The target is an anti-sigma factor antagonist from Micromonospora, or possibly one domain of it. The site addressed here is largely helical, with adjoining loops, and presents acidic, basic and hydrophobic side chains close together.

Target sequence: MPVIRVGGDLAYTTASPLRSEIDRELQAGPATLVLDFANLQFIDSTGLSIIVHTWREGLRDGVTLRLRAVPRFLETILDMTGVTNLLARSTSGDAPLGTEPDGQPTVTA

The binder is an antibody Fv, with the starting sequence: VH: EVQLVQSGAEVKKPGESLKISCKGSGYTFTDYRIGWVRQMPGKGLEWMGIIRLGYGIIRYSPSFQGQVTISADKSITTAYLQWSSLKASDTAMYYCARSDPSSPYGAIDLWGQGTLVTVSS VL: DIVMTQTPLSSPVTLGQPASISCRSSQSVVELEGYTGLSWLQQRPGQPPRLLIYEASKRDSGVPDRFSGSGAGTDFTLKISRVEAEDVGVYYCMQTFQVPFTFGGGTKVEIK

Folding the sequences together gives this model.
Amino acid sequence: MPVIRVGGDLAYTTASPLRSEIDRELQAGPATLVLDFANLQFIDSTGLSIIVHTWREGLRDGVTLRLRAVPRFLETILDMTGVTNLLARSTSGDAPLGTEPDGQPTVTA
Amino acid sequence: EVQLVQSGAEVKKPGESLKISCKGSGYTFTDYRIGWVRQMPGKGLEWMGIIRLGYGIIRYSPSFQGQVTISADKSITTAYLQWSSLKASDTAMYYCARSDPSSPYGAIDLWGQGTLVTVSS
Amino acid sequence: DIVMTQTPLSSPVTLGQPASISCRSSQSVVELEGYTGLSWLQQRPGQPPRLLIYEASKRDSGVPDRFSGSGAGTDFTLKISRVEAEDVGVYYCMQTFQVPFTFGGGTKVEIK
Repeated sequence: MPVIRVGGDLAYTTASPLRSEIDRELQAGPATLVLDFANLQFIDSTGLSIIVHTWREGLRDGVTLRLRAVPRFLETILDMTGVTNLLARSTSGDAPLGTEPDGQPTVTA
Repeated sequence: EVQLVQSGAEVKKPGESLKISCKGSGYTFTDYRIGWVRQMPGKGLEWMGIIRLGYGIIRYSPSFQGQVTISADKSITTAYLQWSSLKASDTAMYYCARSDPSSPYGAIDLWGQGTLVTVSS
Repeated sequence: DIVMTQTPLSSPVTLGQPASISCRSSQSVVELEGYTGLSWLQQRPGQPPRLLIYEASKRDSGVPDRFSGSGAGTDFTLKISRVEAEDVGVYYCMQTFQVPFTFGGGTKVEIK
């Protein structure tokens, strides 16, 4: 299960390395890809669109996107932009439609 | 010209192996997904699985997992579907089809002509 | 898996009259921004399937404007405004929202 650690700024000027690393990890054909944001300092709309695009492509490729170690500022942005709810729609390999009765909602793609 | 050209019809006996091919031309082969679709005689369409050629991604429908192998050779722009041991119930028309990645949920926009596989003793 | 349910199974139609085919999915195939993973295919007798409509309502190149698609969420419709002899065949809805991709059971359109 590949884990990509995203630190510092994820923005227009710094997004290219993340795109390249996602592409490289996807070449191995994983079932799950994890983005770890423990050291993330900043994100803009380019960074958000990478998350959404990776999730969307995963629906057709059978790759579940998981977000890990999400800082509070990012959690707030994901909630305000609707990205949290968008990612929650994809529950491939999980319980039936909707949130797990016994578990917390997972961010799955 | 943009096309998918499949290998010719096959007549096989139960227990024999088979590998059929689907050659793409006229487009950048590795930019697309190739899917395989079965149509049993007189029946509807069944999605078997996909291969994403730019990545090492192969996914099967649950009904076909472990029953067939999907593969590709990018150097000759060809995808494959293969059986290690054919059954009479594998008698069907098999199509390859291309999924367009340029739209978020792009349709299967190009279909091969089909390969008829007949398995009988 | 997303189950696609198509009705009717058979649609005999008088030449020049309309036909309407329904497709229902077991869960939404529409993303928040309206992107729709729903297509309609035509399979004429003895031929491979052909794309007619993608993203629920967009006609593929070369498809006559007598074909139209509509719907959202889980309910979709293909209409043929004036059926012609060349329209005889089996029509399938297909979802490409997520793997495994799935088809409706098909609707045979024929001239009565």

Binder residues carry the prefix HC (heavy chain) or LC (light chain), and residues without a prefix belong to the target. Numbering is sequential along each chain and follows no antibody scheme. All structures and effects on binding are computed predictions, not measurements. Each mutant is made from the running best, initially the starting design, and compared with it.

## Isoleucine at LC 32

The binder takes isoleucine in place of LC Leu32, and what follows is a large impairment of predicted binding. The leucine, in CDR-L1, only grazes target Leu86 and Arg89, while the mutant cannot be placed reliably on the target. Such marginal contacts do not explain so large a loss. The leucine stays.

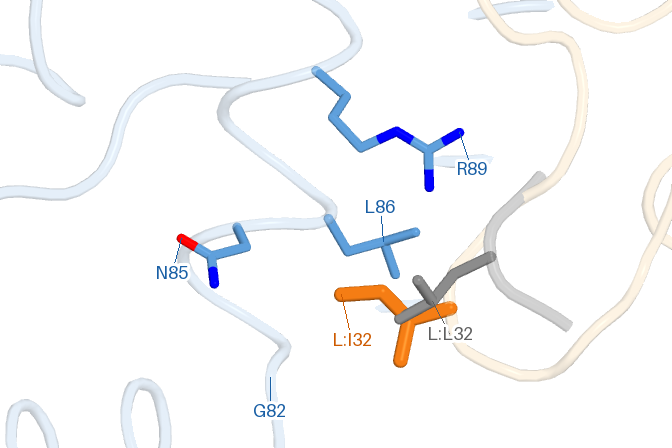
Isoleucine (orange) in place of LC Leu32 (gray), with target Gly82, Asn85, Leu86 and Arg89 in blue. Throughout, dashed lines are the polar contacts of just the one model drawn; the text follows the consensus of the predictions, so the two can differ.

## Valine at HC 57

What valine in place of HC Ile57 does is sharply reduce predicted binding. The isoleucine, in CDR-H2, rests against target Asp61, and with valine no dependable model of the complex emerges. The shorter side chain may withdraw support that the starting interface needs, although this remains an inference. The mutation is not kept.

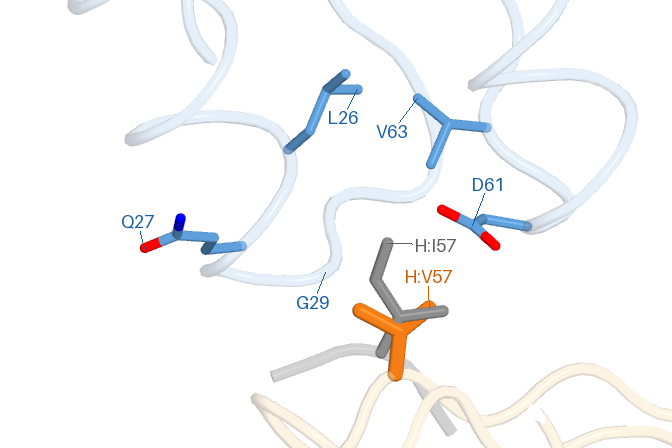
Valine in place of HC Ile57, with target Leu26, Gln27, Gly29, Asp61 and Val63.

## Serine at LC 37

If the binder takes on serine in place of LC Gly37, its engagement with the target is predicted to be enhanced. Glycine at this CDR-L1 position makes no lasting contact, whereas serine forms a hydrogen bond to target Arg60. LC Leu32 also gains contact with Gly82 and Val83. A small hydroxyl group suits the polar end of an arginine, and the new bond may help seat the whole loop. This mutant becomes the running best.

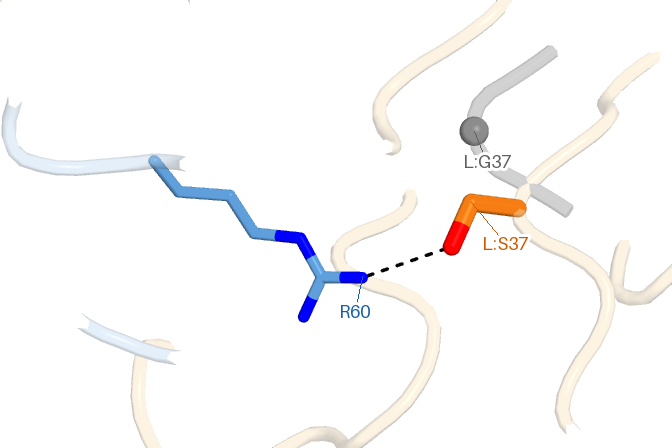
Serine in place of LC Gly37, with target Arg60.

## Isoleucine at LC 32, with LC Ser37

With isoleucine in place of LC Leu32 in this new background, the complex shows essentially unchanged predicted binding. Leucine lies against target Val52, Gly82, Val83 and Leu86. Isoleucine retains only Gly82 and Leu86, and the backbone hydrogen bond from HC Ser103 to Arg60 disappears. The earlier penalty therefore depends on context, perhaps because LC Ser37 steadies the interface. The running best keeps leucine.

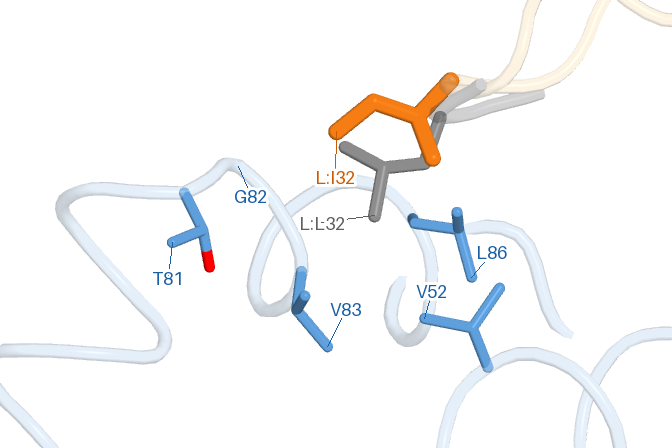
Isoleucine in place of LC Leu32, with target Val52, Thr81, Gly82, Val83 and Leu86.

## Leucine at LC 97

The binder receives leucine in place of LC Phe97, with no net effect on predicted binding. The phenylalanine, in CDR-L3, meets target Trp55 and Leu59, while leucine reaches only Leu59. The aromatic contact with Trp55 thus appears dispensable. The mutation is not carried forward.

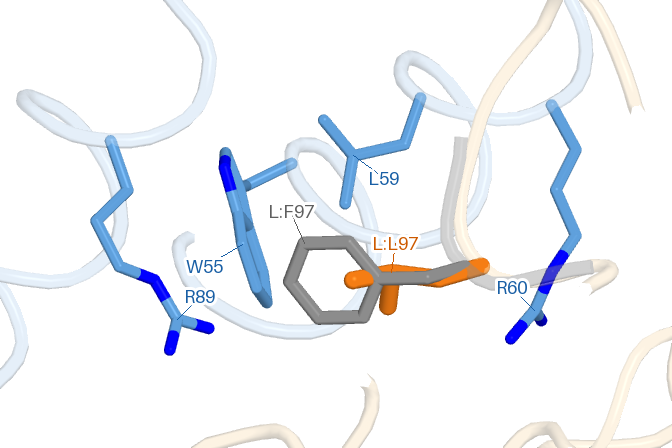
Leucine in place of LC Phe97, with target Trp55, Leu59, Arg60 and Arg89.

## Threonine at LC 97

Threonine in place of LC Phe97 leaves predicted binding much as it was. The small polar side chain gives up the ring's packing against target Trp55 and Leu59, and merely brushes Leu59 and Arg60. Elsewhere, the salt bridge to Glu57 passes from HC Arg52 to HC Arg33, which also bonds to that residue's backbone, and HC Ser103 loses its backbone bond to Arg60. Either the ring contributes little or these shifts compensate for it. Phenylalanine is retained.

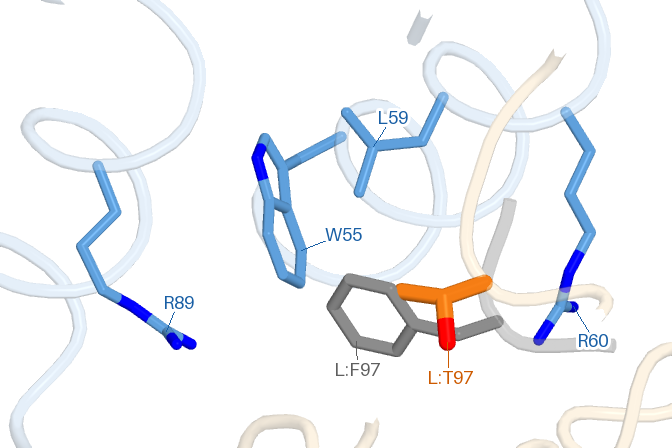
Threonine in place of LC Phe97, with target Trp55, Leu59, Arg60 and Arg89.

## Lysine at HC 54

If the binder carries lysine in place of HC Gly54, stronger engagement with the target is expected. The glycine, in CDR-H2, has no stable partner, but the long, positively charged lysine reaches target Asp23 and forms a salt bridge. HC Ile57 gains contact with Gly29, while LC Leu32 loses Val83. Pairing with this acidic residue is the likeliest source of the gain, and HC Lys54 joins LC Ser37 in the running best.

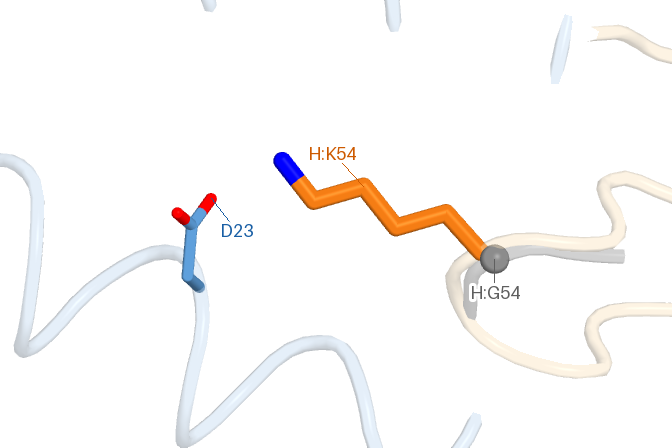
Lysine in place of HC Gly54, with target Asp23.

## Isoleucine at LC 32, with HC Lys54

Following the introduction of isoleucine in place of LC Leu32, the complex shows about the same modelled binding as the new running best. Leucine here touches target Gly82 and Leu86, and isoleucine keeps both and adds Val83. Either isomer seems able to cover this nonpolar patch, and the added contact brings no evident advantage. Leucine remains.

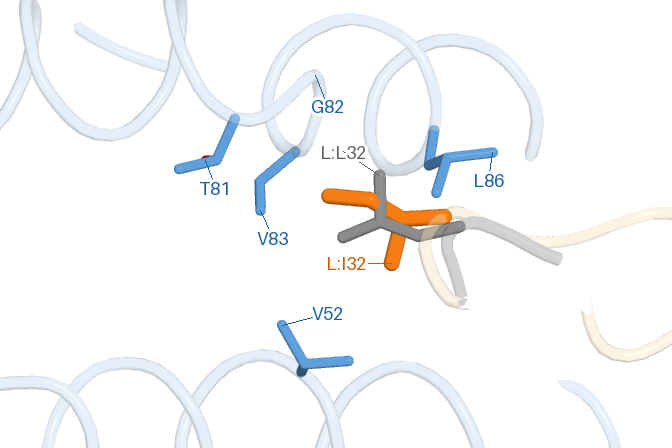
Isoleucine in place of LC Leu32, beside target Val52, Thr81, Gly82, Val83 and Leu86.

## Tyrosine at LC 97

The binder is given tyrosine in place of LC Phe97, and no net change in binding is predicted. Tyrosine preserves the ring's contacts with target Trp55 and Leu59, but not the one with Arg89. The backbones of LC Ser28 and LC Val30 also lose their hydrogen bonds to Arg89, while LC Leu32 gains Val83 and LC Tyr35 gains Arg56. These changes may roughly cancel, and the running best stands.

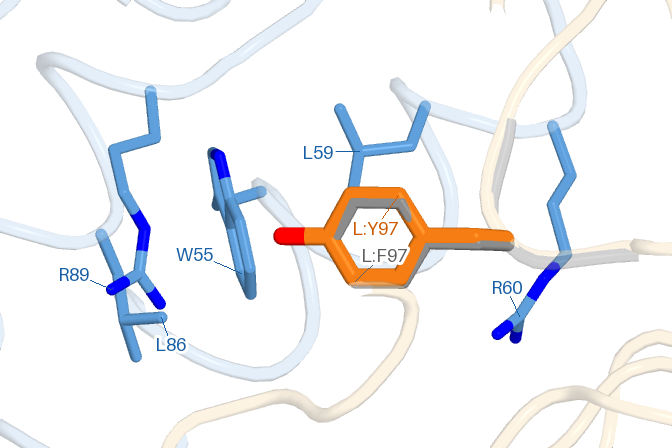
Tyrosine in place of LC Phe97, with target Trp55, Leu59, Arg60, Leu86 and Arg89.

## Aspartate at LC 33

What aspartate in place of LC Glu33 does is reduce predicted binding. Both acids form a salt bridge from CDR-L1 to target Arg56, but in the mutant HC Pro104 no longer touches Arg56 and LC Ser28 loses its backbone bond to Arg89. Aspartate is a methylene group shorter, so maintaining the bridge may pull the surroundings out of register. Glutamate is kept.

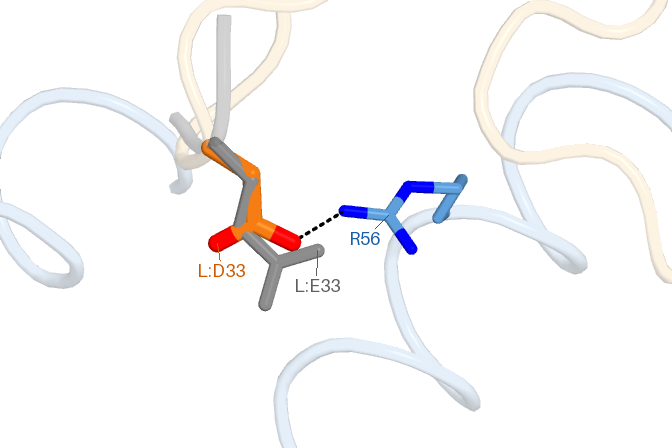
Aspartate in place of LC Glu33, with target Arg56.

## Threonine at LC 31

If the binder takes on threonine in place of LC Glu31, its engagement is predicted to improve. This CDR-L1 position exchanges a salt bridge with target Arg56 for packing against the same residue. Alongside it, LC Leu32 gains Val83 and LC Glu33 gains Val52. The Glu57 salt bridge moves from HC Arg52 to HC Arg33, HC Arg59 loses its bond to the Asp61 backbone, and HC Pro104 leaves Arg56.

Since LC Glu33 already pairs with Arg56, a second acid may be unnecessary, and a compact neutral residue may let the loop settle closer to the hydrophobic surface. LC Thr31 is added to the running best.

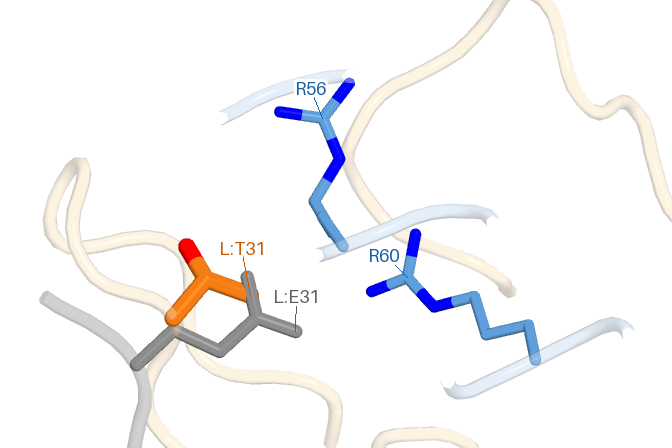
Threonine in place of LC Glu31, with target Arg56 and Arg60.

## Threonine at HC 105

With threonine in place of HC Tyr105, the complex shows little change in computed binding. The tyrosine, in CDR-H3, makes only glancing contact with target Arg60 in the running best. Threonine bonds to Arg60 through its backbone, while HC Ile57 regains contact with Asp61 and HC Arg59 bonds again to the Asp61 backbone. The large ring appears unnecessary, but its removal offers no clear benefit and is not adopted.

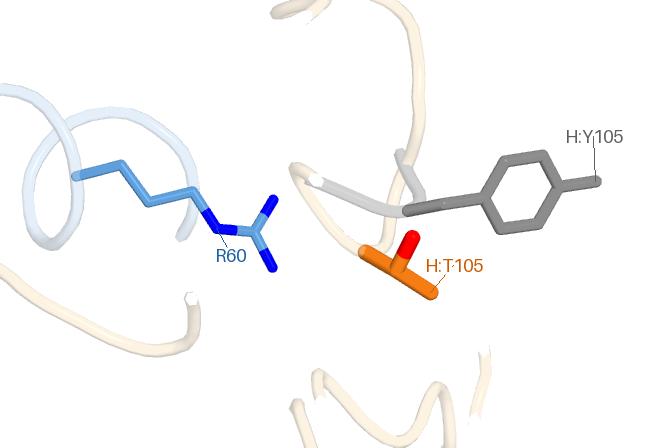
Threonine in place of HC Tyr105, with target Arg60.

## Tryptophan at LC 97

The binder acquires tryptophan in place of LC Phe97, and what follows is impaired predicted binding. Tryptophan touches target Trp55 and Leu59 just as phenylalanine does, but LC Glu33 loses its packing against Arg56. Given that leucine, threonine and tyrosine are tolerated, the bulkier indole may crowd the neighbouring CDR-L1 loop. The mutation is set aside.

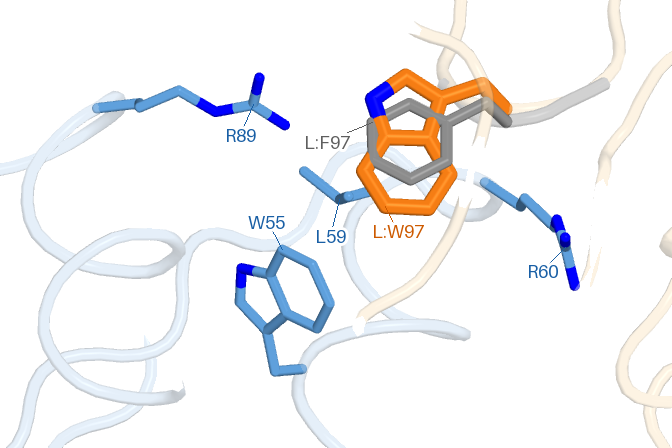
Tryptophan in place of LC Phe97, with target Trp55, Leu59, Arg60 and Arg89.

## Phenylalanine at LC 33

Phenylalanine in place of LC Glu33 greatly reduces predicted binding. Glutamate lies along target Val52 and Arg56 and forms a salt bridge with the latter. The mutant has no trustworthy bound arrangement, so its contacts are unknown. Taken with the aspartate result, this suggests that the position needs both negative charge and sufficient reach, although the ring's bulk may also matter. Glutamate stays.

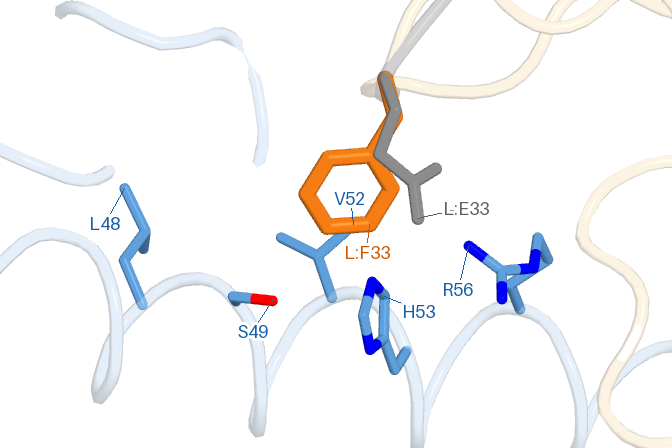
Phenylalanine in place of LC Glu33, laid onto the earlier design's pose, with target Leu48, Ser49, Val52, His53 and Arg56.

## Glycine at HC 101

If the binder has glycine in place of HC Pro101, its engagement with the target is expected to be preserved. Both residues only skim target Glu57 from CDR-H3. HC Arg52 recovers its salt bridge with Glu57, HC Ile57 its contact with Asp61, and HC Arg59 its bond to the Asp61 backbone, without overall benefit. Proline's rigidity seems inessential here, and the running best is unchanged.

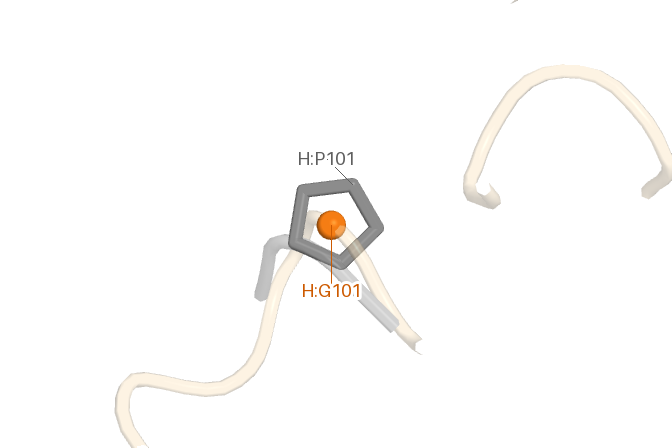
Glycine in place of HC Pro101, with the old binder laid onto the new pose and no target residue close enough to be drawn.

## Leucine at LC 101

Following the introduction of leucine in place of LC Phe101, the complex shows roughly unchanged predicted binding. The CDR-L3 phenylalanine leans on target Arg60, whereas leucine makes no persistent contact. Arg60 has other partners in both chains, which may explain why this one can be spared. The mutation is not carried forward.

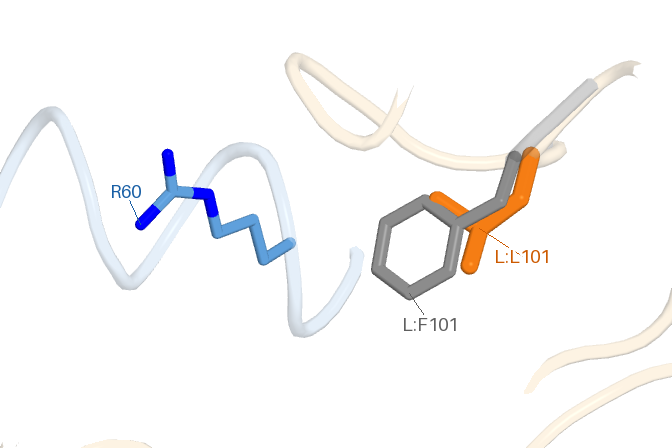
Leucine in place of LC Phe101, with target Arg60.

## The resulting design and the target's preferences

The best design overall has serine in place of LC Gly37, lysine in place of HC Gly54 and threonine in place of LC Glu31. Its predicted binding is far better than that of the starting design, and its interface is modelled with confidence.

Final sequence: VH: EVQLVQSGAEVKKPGESLKISCKGSGYTFTDYRIGWVRQMPGKGLEWMGIIRLKYGIIRYSPSFQGQVTISADKSITTAYLQWSSLKASDTAMYYCARSDPSSPYGAIDLWGQGTLVTVSS VL: DIVMTQTPLSSPVTLGQPASISCRSSQSVVTLEGYTSLSWLQQRPGQPPRLLIYEASKRDSGVPDRFSGSGAGTDFTLKISRVEAEDVGVYYCMQTFQVPFTFGGGTKVEIK

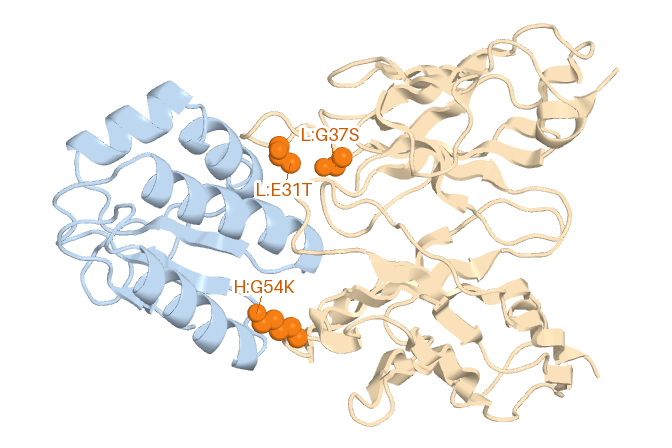
The whole final complex, with the target pale blue, the binder pale orange and the side chains that differ from the start as orange spheres.

The predictions favor a heavy chain that offers positive charge to the target's acidic residues. HC Lys54 pairs with Asp23, HC Arg33 with Glu57 and Asp61, and HC Arg52 with Asp61. HC Tyr55 bonds to Asp23 and covers Leu26 and Gln27, while HC Arg59 bonds to the backbone of Pro30 and Gly62. Of these, only the lysine is tested by mutation.

In the light chain, the predictions favor a long acidic side chain at LC 33 and compact, neutral threonine at LC 31, both facing Arg56. Between them, an aliphatic residue at LC 32 covers the patch formed by Val52, Trp55, Val83 and Leu86. Arg60 is well served by a small hydroxyl at LC 37, alongside backbone bonds from HC Pro104 and LC Thr96, and the backbone of LC Val99 pairs with that of Leu59.

LC 97, LC 101, HC 101 and HC 105 each accept smaller residues with little predicted effect. The changes to avoid, on the same computed evidence, are a shorter acid or phenylalanine at LC 33 and tryptophan at LC 97. Isoleucine at HC 57 and leucine at LC 32 are the safer choices, although valine at the former is tested only in the starting design, and isoleucine at the latter is costly only there.